A mostly helical minibinder has to solve two chemical problems at this site: covering a patch of aromatic and methionine side chains, and accommodating the polar, arginine-bearing pocket beside it. The target is an alpha-ribazole phosphatase from Bacteroidia.

Target sequence: MKIYLIRHTKVNVEKGICYGQKDVDLAESYEDELEAVKEQLKDIEFDLIISSPLSRAKKLANDIFGERVVEDIRLMELNFGDWEGKVWDEIKDPLFPAWMEDFVNRKCSNGESFVMLRDRVFEFWNEIKLKDCKKIAVFTHGGVIRTINAIVKDIKLEDSFNEPAVDFGEVTIISISK

Starting binder, 71 residues: RLILFIVIQLAIERGYVDEELEEKLEEKYYELGSDDVDEHIDAFREIIEKFGYDTDLLKRAKNVYILAENQ

Here is the predicted structure of the unmutated complex.
């Protein structure tokens, strides 16, 4: 089984804004990025196509595969809660500094901890591994891809941050022995 | 500017409440003007060490910065 993880394309959001699960517009480069992703996926016959319901991932998946795309809420980015839509360096929440010391275990204000994201992604991952599928496409976000890589490599969530984020529109291929 | 903000907030959380530290970090951030977060981290380490504070907060700061990039 091969699972193709696709990070959504660039967004039209000013630098330094937290958006998490807030739907945001795509960058003006979208059409060029779409063609680049299509080129990476050409000549691949997928048995299943799954996407985050967030518009930045769903639009990419739909523009390539149309009605075949199935949405799964477990593929959404981290819920940053009350901080979504705010400029990061303008957040005045008294919980914010303590959260930065341990965002793995501490929740964002009315949002998720990174462990909560890991748990929903782990449930998704264990479910799709049992599918009678040879090739699965998964359109999602940087935090979800980081978590899947950590699960596959059997590393601690904290240590996954020794690696940089995957690029926008990057395709990561995970091979699972049948 | 995000990395500067994160470092200052973590310093405050750890009780490194020193207005001169914050001013030095900010001055250095704008002096460097780099797009490379590691260059800022290296410069901040020197400053934090001169104030006699523990620099392991910079690993935390980088992790938060990368988390913000994952969106």
């Amino acid at each position: 089984m091969k699972i193709y993880l696709i990070r959504h394309t660039k967004v039209n959001v000013e630098k330094g804004i937290c958006y998490g699960q807030k739907d945001v517009d795509l960058a003006e480069s979208y059409e060029d990025e779409l063609e680049a992703v299509k080129e990476q996926l050409k000549d691949i016959e997928f048995d299943l196509i799954i996407s985050s319901p967030l518009s930045r991932a769903k639009k990419l998946a739909n523009d390539i595969f149309g009605e075949r795309v199935v949405e799964d809420i477990r593929l959404m980015e981290l819920n940053f809660g009350d901080w979504e839509g705010k400029v990061w360096d303008e957040i005045k929440d008294p919980l914010f500094p303590a959260w930065m010391e341990d965002f793995v275990n501490r929740k964002c204000s009315n949002g998720e901890s990174f462990v909560m994201l890991r748990d929903r992604v782990f449930e998704f991952w264990n479910e799709i591994k049992l599918k009678d599928c040879k090739k699965i496409a998964v359109f999602t976000h940087g935090g979800v891809i980081r978590t899947i890589n950590a699960i596959v490599k059997d590393i601690k969530l904290e240590d996954s941050f020794n690696e940089p984020a995957v690029d926008f529109g990057e395709v990561t291929i995970i091979s699972i022995s049948k | 500017r995000l990395i500067l903000f994160i470092v200052i907030q973590l310093a405050i959380e750890r009780g490194y409440v020193d207005e001169e530290l914050e001013e030095k970090l900010e001055e250095k951030y704008y002096e460097l003007g780099s797009d490379d977060v590691d260059e800022h981290i290296d410069a901040f380490r020197e400053i934090i060490e001169k104030f006699g504070y523990d620099t392991d907060l910079l690993k935390r700061a980088k992790n938060v910065y990368i988390l913000a990039e994952n969106q």

The binder meets the target with helix 1, helix 4 and its chain ends. All substitutions are in the binder, and each design is compared with the parent, the best design so far. The structures and binding effects are computational estimates that only experiments could confirm.

What happens when L10R in helix 1 is combined with V64T in helix 4?

Prediction: The pair is expected to hurt binding badly. Both new side chains hydrogen-bond to the backbone of target M100, and R10 adds a salt bridge to target E101, while binder N70 loses its hydrogen bond to target R146. Polar groups may be costly where leucine and valine covered M100, but either substitution could be responsible.

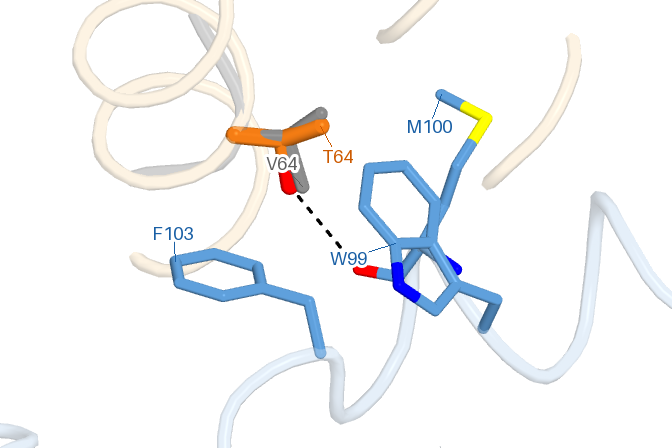
V64T beside target W99, M100 and F103, with the old side chain gray, the new one orange and target residues blue. These views use one predicted model apiece and draw its polar contacts as dashes; some don't hold up in repeat predictions, and the text doesn't count them.

How does N63A fare together with Q71I at the C-terminus?

Prediction: Expected binding is about the same. A63 keeps target F103 but loses F161. I71 gives up the glutamine's hydrogen bonds to the target's I17, Y19 and G20 backbone, instead touching E77 and F80 and bonding to Y19 through its own backbone. That polar network appears replaceable.

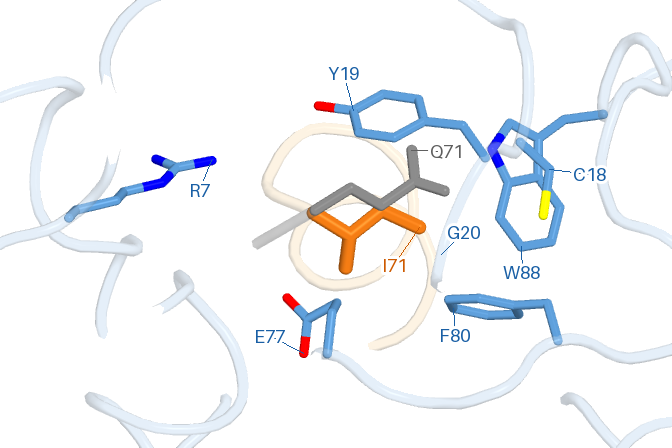
Q71I with target C18, Y19, G20, E77 and F80.

What does the charge reversal E69K do in helix 4?

Prediction: It is predicted to leave binding essentially unchanged. Both residues hydrogen-bond to target R7 through their backbone, which probably explains why the charge matters little.

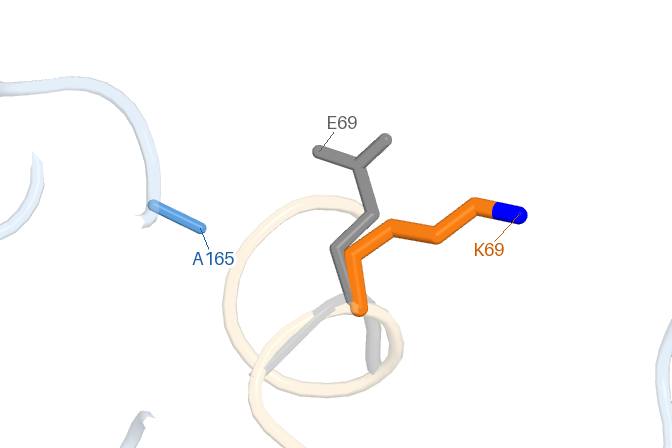
E69K near target A165.

Does I6V in helix 1 make a difference?

Prediction: No appreciable change in binding is expected. Valine is one carbon smaller but still provides a nonpolar contact with target M100.

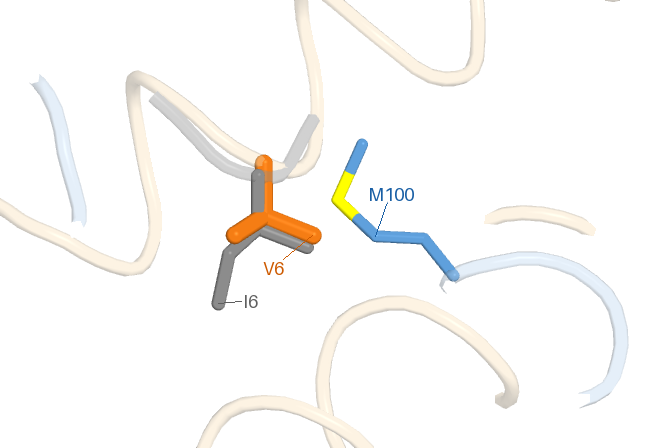
I6V beside target M100.

What follows from K59N in helix 4?

Prediction: Modelled binding holds level. The lysine's hydrogen bond to target N162 disappears and asparagine finds no lasting partner, so that bond seems to contribute little.

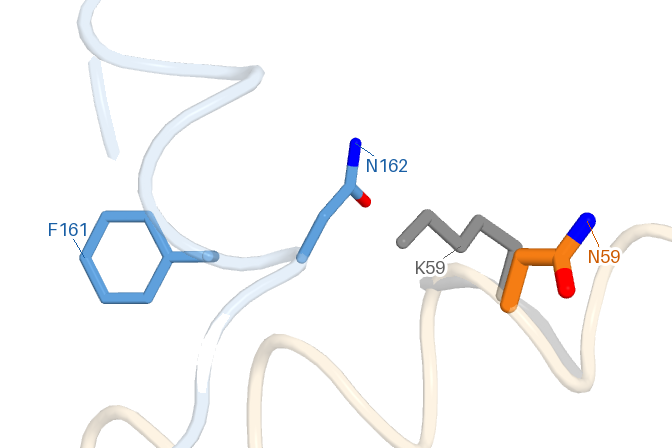
K59N near target F161 and N162.

What is the effect of L67M with N70H, both in helix 4?

Prediction: Together they are expected neither to help nor to hurt. M67 loses target L78 but stays among F80, W99, F103, F114 and F161, a hydrophobic cluster suited to either side chain. H70 trades hydrogen bonds with target R7, G142 and R146 for contact with A165. A new salt bridge from binder K59 to target D159 may partly compensate.

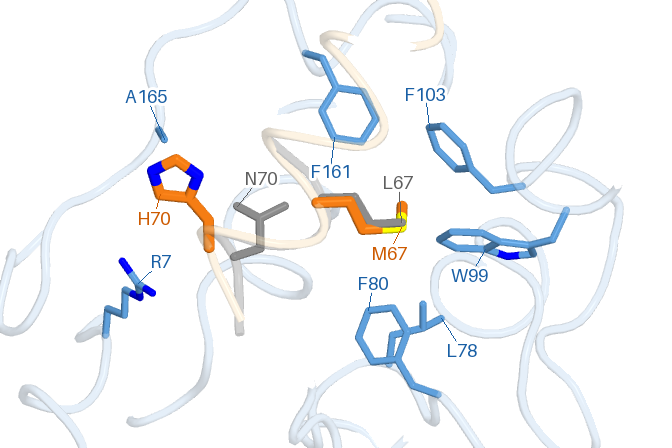
L67M and N70H with target R7, F80, W99, F103, F161 and A165.

And if K59N is paired with I66L?

Prediction: Binding is predicted to stay much as it is. The bond to target N162 goes again, while leucine takes over isoleucine's nonpolar contact with target F161.

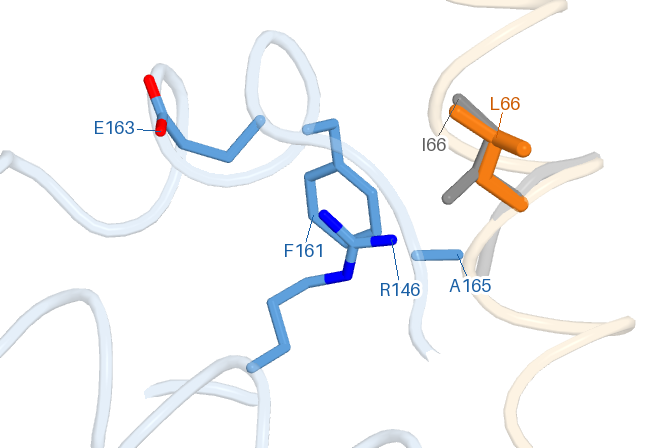
I66L with target R146, F161, E163 and A165.

How does helix 1 respond to F5W and E13M?

Prediction: The expected effect on binding is negligible. W5 keeps the phenylalanine's contacts with target W88, D89 and F96 and adds a hydrogen bond to the D89 backbone. M13 extends from target P97 to A98 and E101. These additions bring no evident gain.

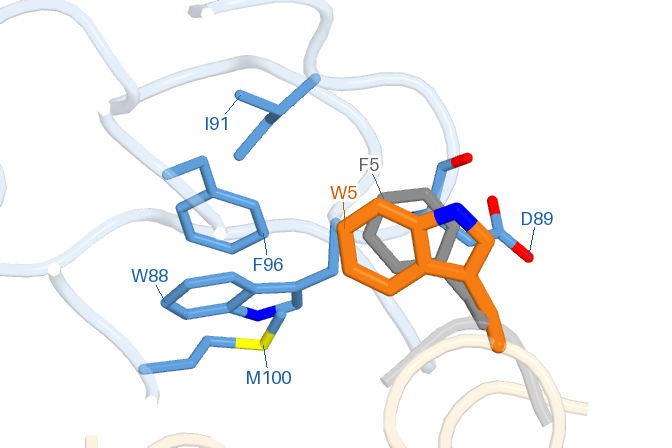
F5W with target W88, D89, I91 and F96.

What about F5M together with N70E?

Prediction: This design is predicted to strengthen binding and becomes the parent. M5 touches the same target residues as phenylalanine: W88, D89 and F96. E70 keeps the backbone bonds to target R7 and G142 and turns the hydrogen bond with R146 into a salt bridge. A carboxylate plausibly suits this basic pocket, although neither substitution is tested alone.

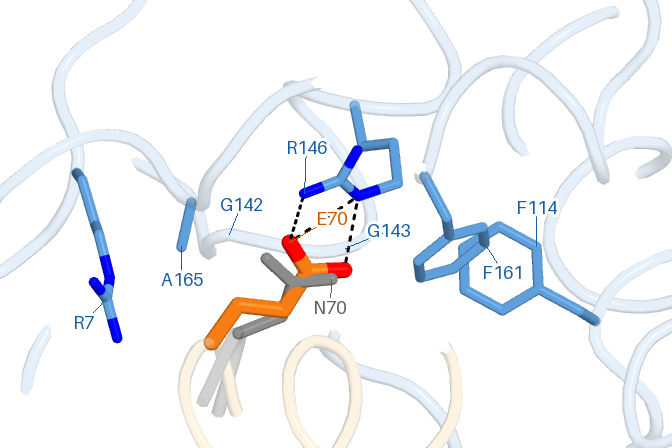
N70E with target R7, G142, G143 and R146.

Starting from this parent, what do A68V and E70Q do?

Prediction: They leave predicted binding about level. V68, like alanine, touches only target W88. Q70 replaces the salt bridge to target R146 with a hydrogen bond and loses the backbone bond to G142. Either the charge is not essential or other changes, such as a new hydrogen bond from binder N63 to target E158, offset its loss.

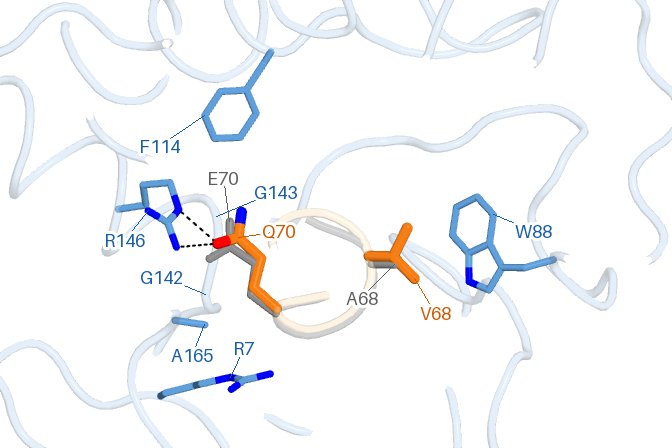
E70Q and A68V with target R7, W88, G142 and R146.

What results from L10I with K59V?

Prediction: Little change in binding is expected. I10 preserves the leucine's contacts with target M100 and E101 and remains nonpolar. K59 only grazes target N162 in this parent, so valine, which makes no stable contact, gives up little.

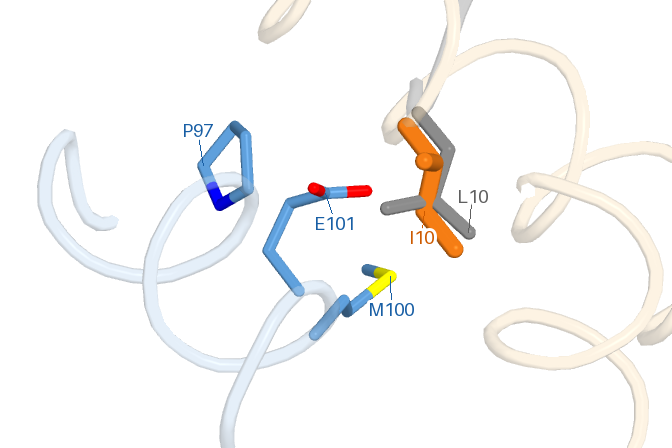
L10I with target P97, M100 and E101.

How do M5Y and E69D compare with the parent?

Prediction: They are expected to perform similarly. Y5 loses target W88, keeps D89 and F96, and hydrogen-bonds to the I91 backbone, perhaps an even exchange. D69 retains only a faint contact with target R7 in place of the backbone hydrogen bond.

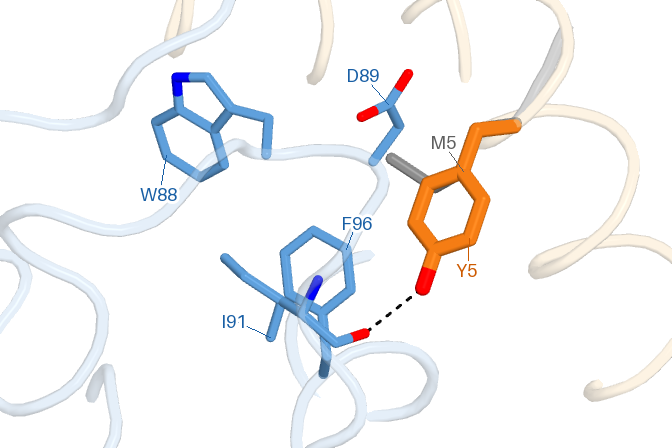
M5Y with target W88, D89, I91 and F96.

What does L2P do at the start of helix 1?

Prediction: It has no clear effect on modelled binding. Proline gives up target W88 and just brushes D89, while binder M5 loses target W88 and F96. The contacts do not explain why these losses are tolerated.

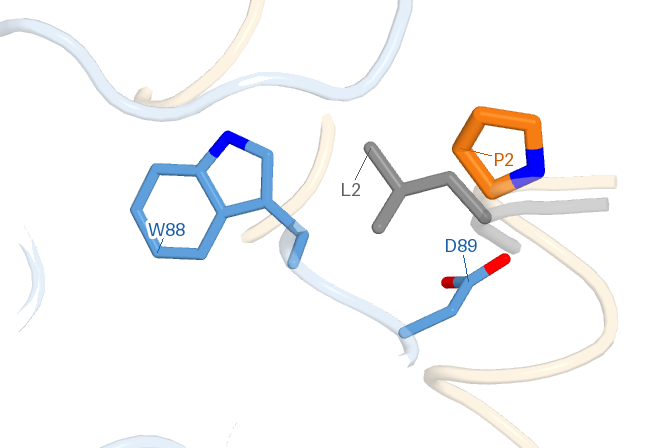
L2P near target W88 and D89.

What comes of A68M in helix 4?

Prediction: It is expected to help, and this design becomes the parent. Alanine reaches only target W88, whereas methionine also reaches F96 and W99. Its long, flexible side chain probably fills space among the aromatic rings that alanine and the short, branched valine leave open. As the only substitution, it can take the credit.

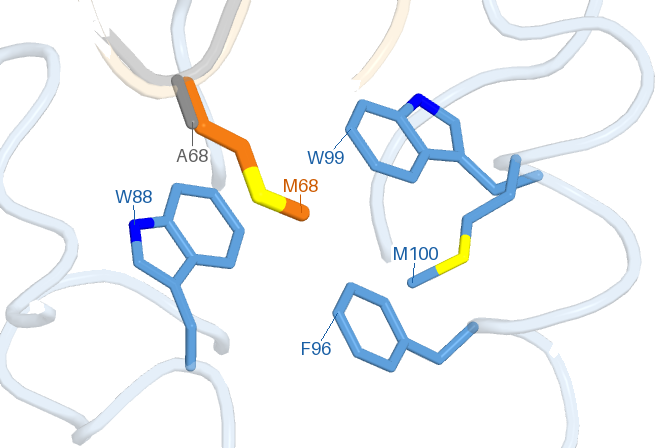
A68M with target W88, F96, W99 and M100.

How does the new parent take K59I with V64L?

Prediction: The combination is predicted to weaken binding sharply. I59 loses the hydrogen bond to target N162. L64 adds target W99 to the valine's contacts with M100 and F103, while binder R60 loses its nonpolar contact with M100. Because other replacements of K59 are tolerated, crowding by leucine is the likelier cause, though V64L is not isolated.

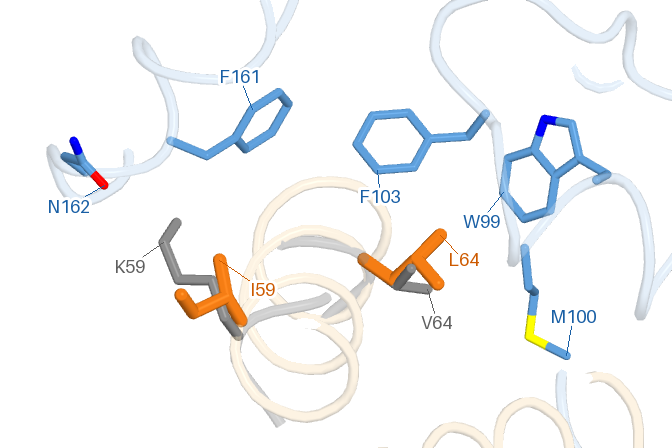
V64L and K59I with target W99, M100, F103, F161 and N162.

What is the outcome of I6T with E70K?

Prediction: A large loss of binding is expected. T6 scarcely reaches target M100. K70 loses the salt bridge to target R146 and the contacts with G142 and G143, and brings positive charge close to R7. Repulsion is a reasonable explanation, but poorer coverage of M100 may contribute too.

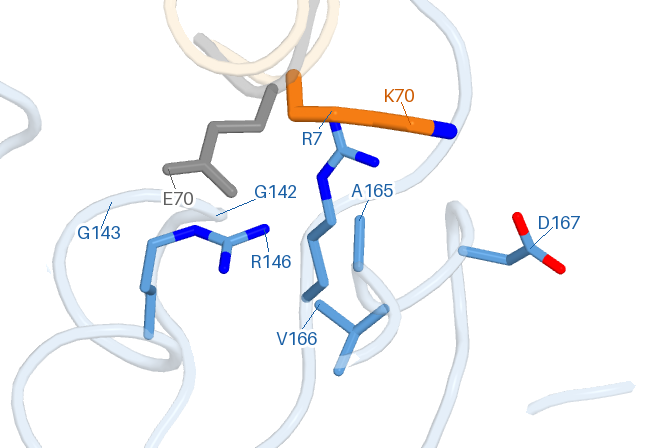
E70K with target R7, G142, G143, R146 and A165.

Does N63L in helix 4 shift the balance?

Prediction: Predicted binding barely moves. Leucine keeps target F103 and F161 and adds E158, while binder R60 loses its hydrogen bond to the target E101 backbone. The gain and loss may cancel.

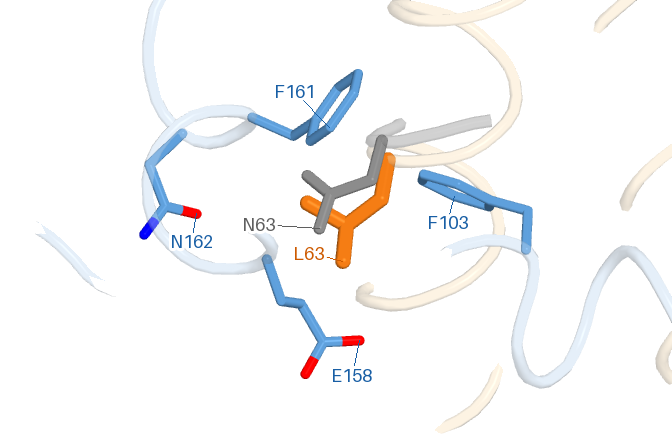
N63L with target F103, E158, F161 and N162.

The best design overall carries F5M, N70E and A68M. It is predicted to bind far more strongly than the starting binder, and its interface is modelled with confidence.

Final sequence: RLILMIVIQLAIERGYVDEELEEKLEEKYYELGSDDVDEHIDAFREIIEKFGYDTDLLKRAKNVYILMEEQ

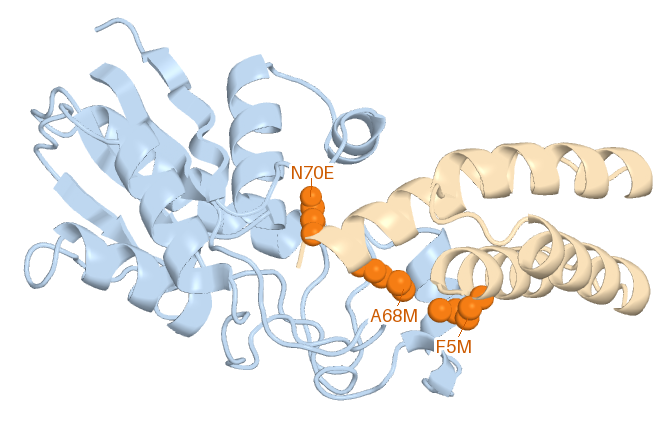
The final complex, with the target pale blue, the binder pale orange and side chains that differ from the start as orange spheres.

For this target, the predictions favor a hydrophobic face on helix 4: leucine or methionine at binder position 67 among target W99, F103, F114 and F161, methionine at 68 reaching target W88, F96 and W99, and valine at 64 against target M100 and F103. Helix 1 completes the cover, with methionine or an aromatic residue at 5 and aliphatic side chains at 6 and 10 over target M100. At binder position 70, beside target R7 and R146, they favor glutamate, with glutamine apparently acceptable. Binder positions 2, 13, 59, 63, 69 and 71 look more permissive.

The features to avoid, each inferred from paired substitutions, are positive charge at binder position 70, polar side chains at 6, 10 or 64, and extra bulk at 64.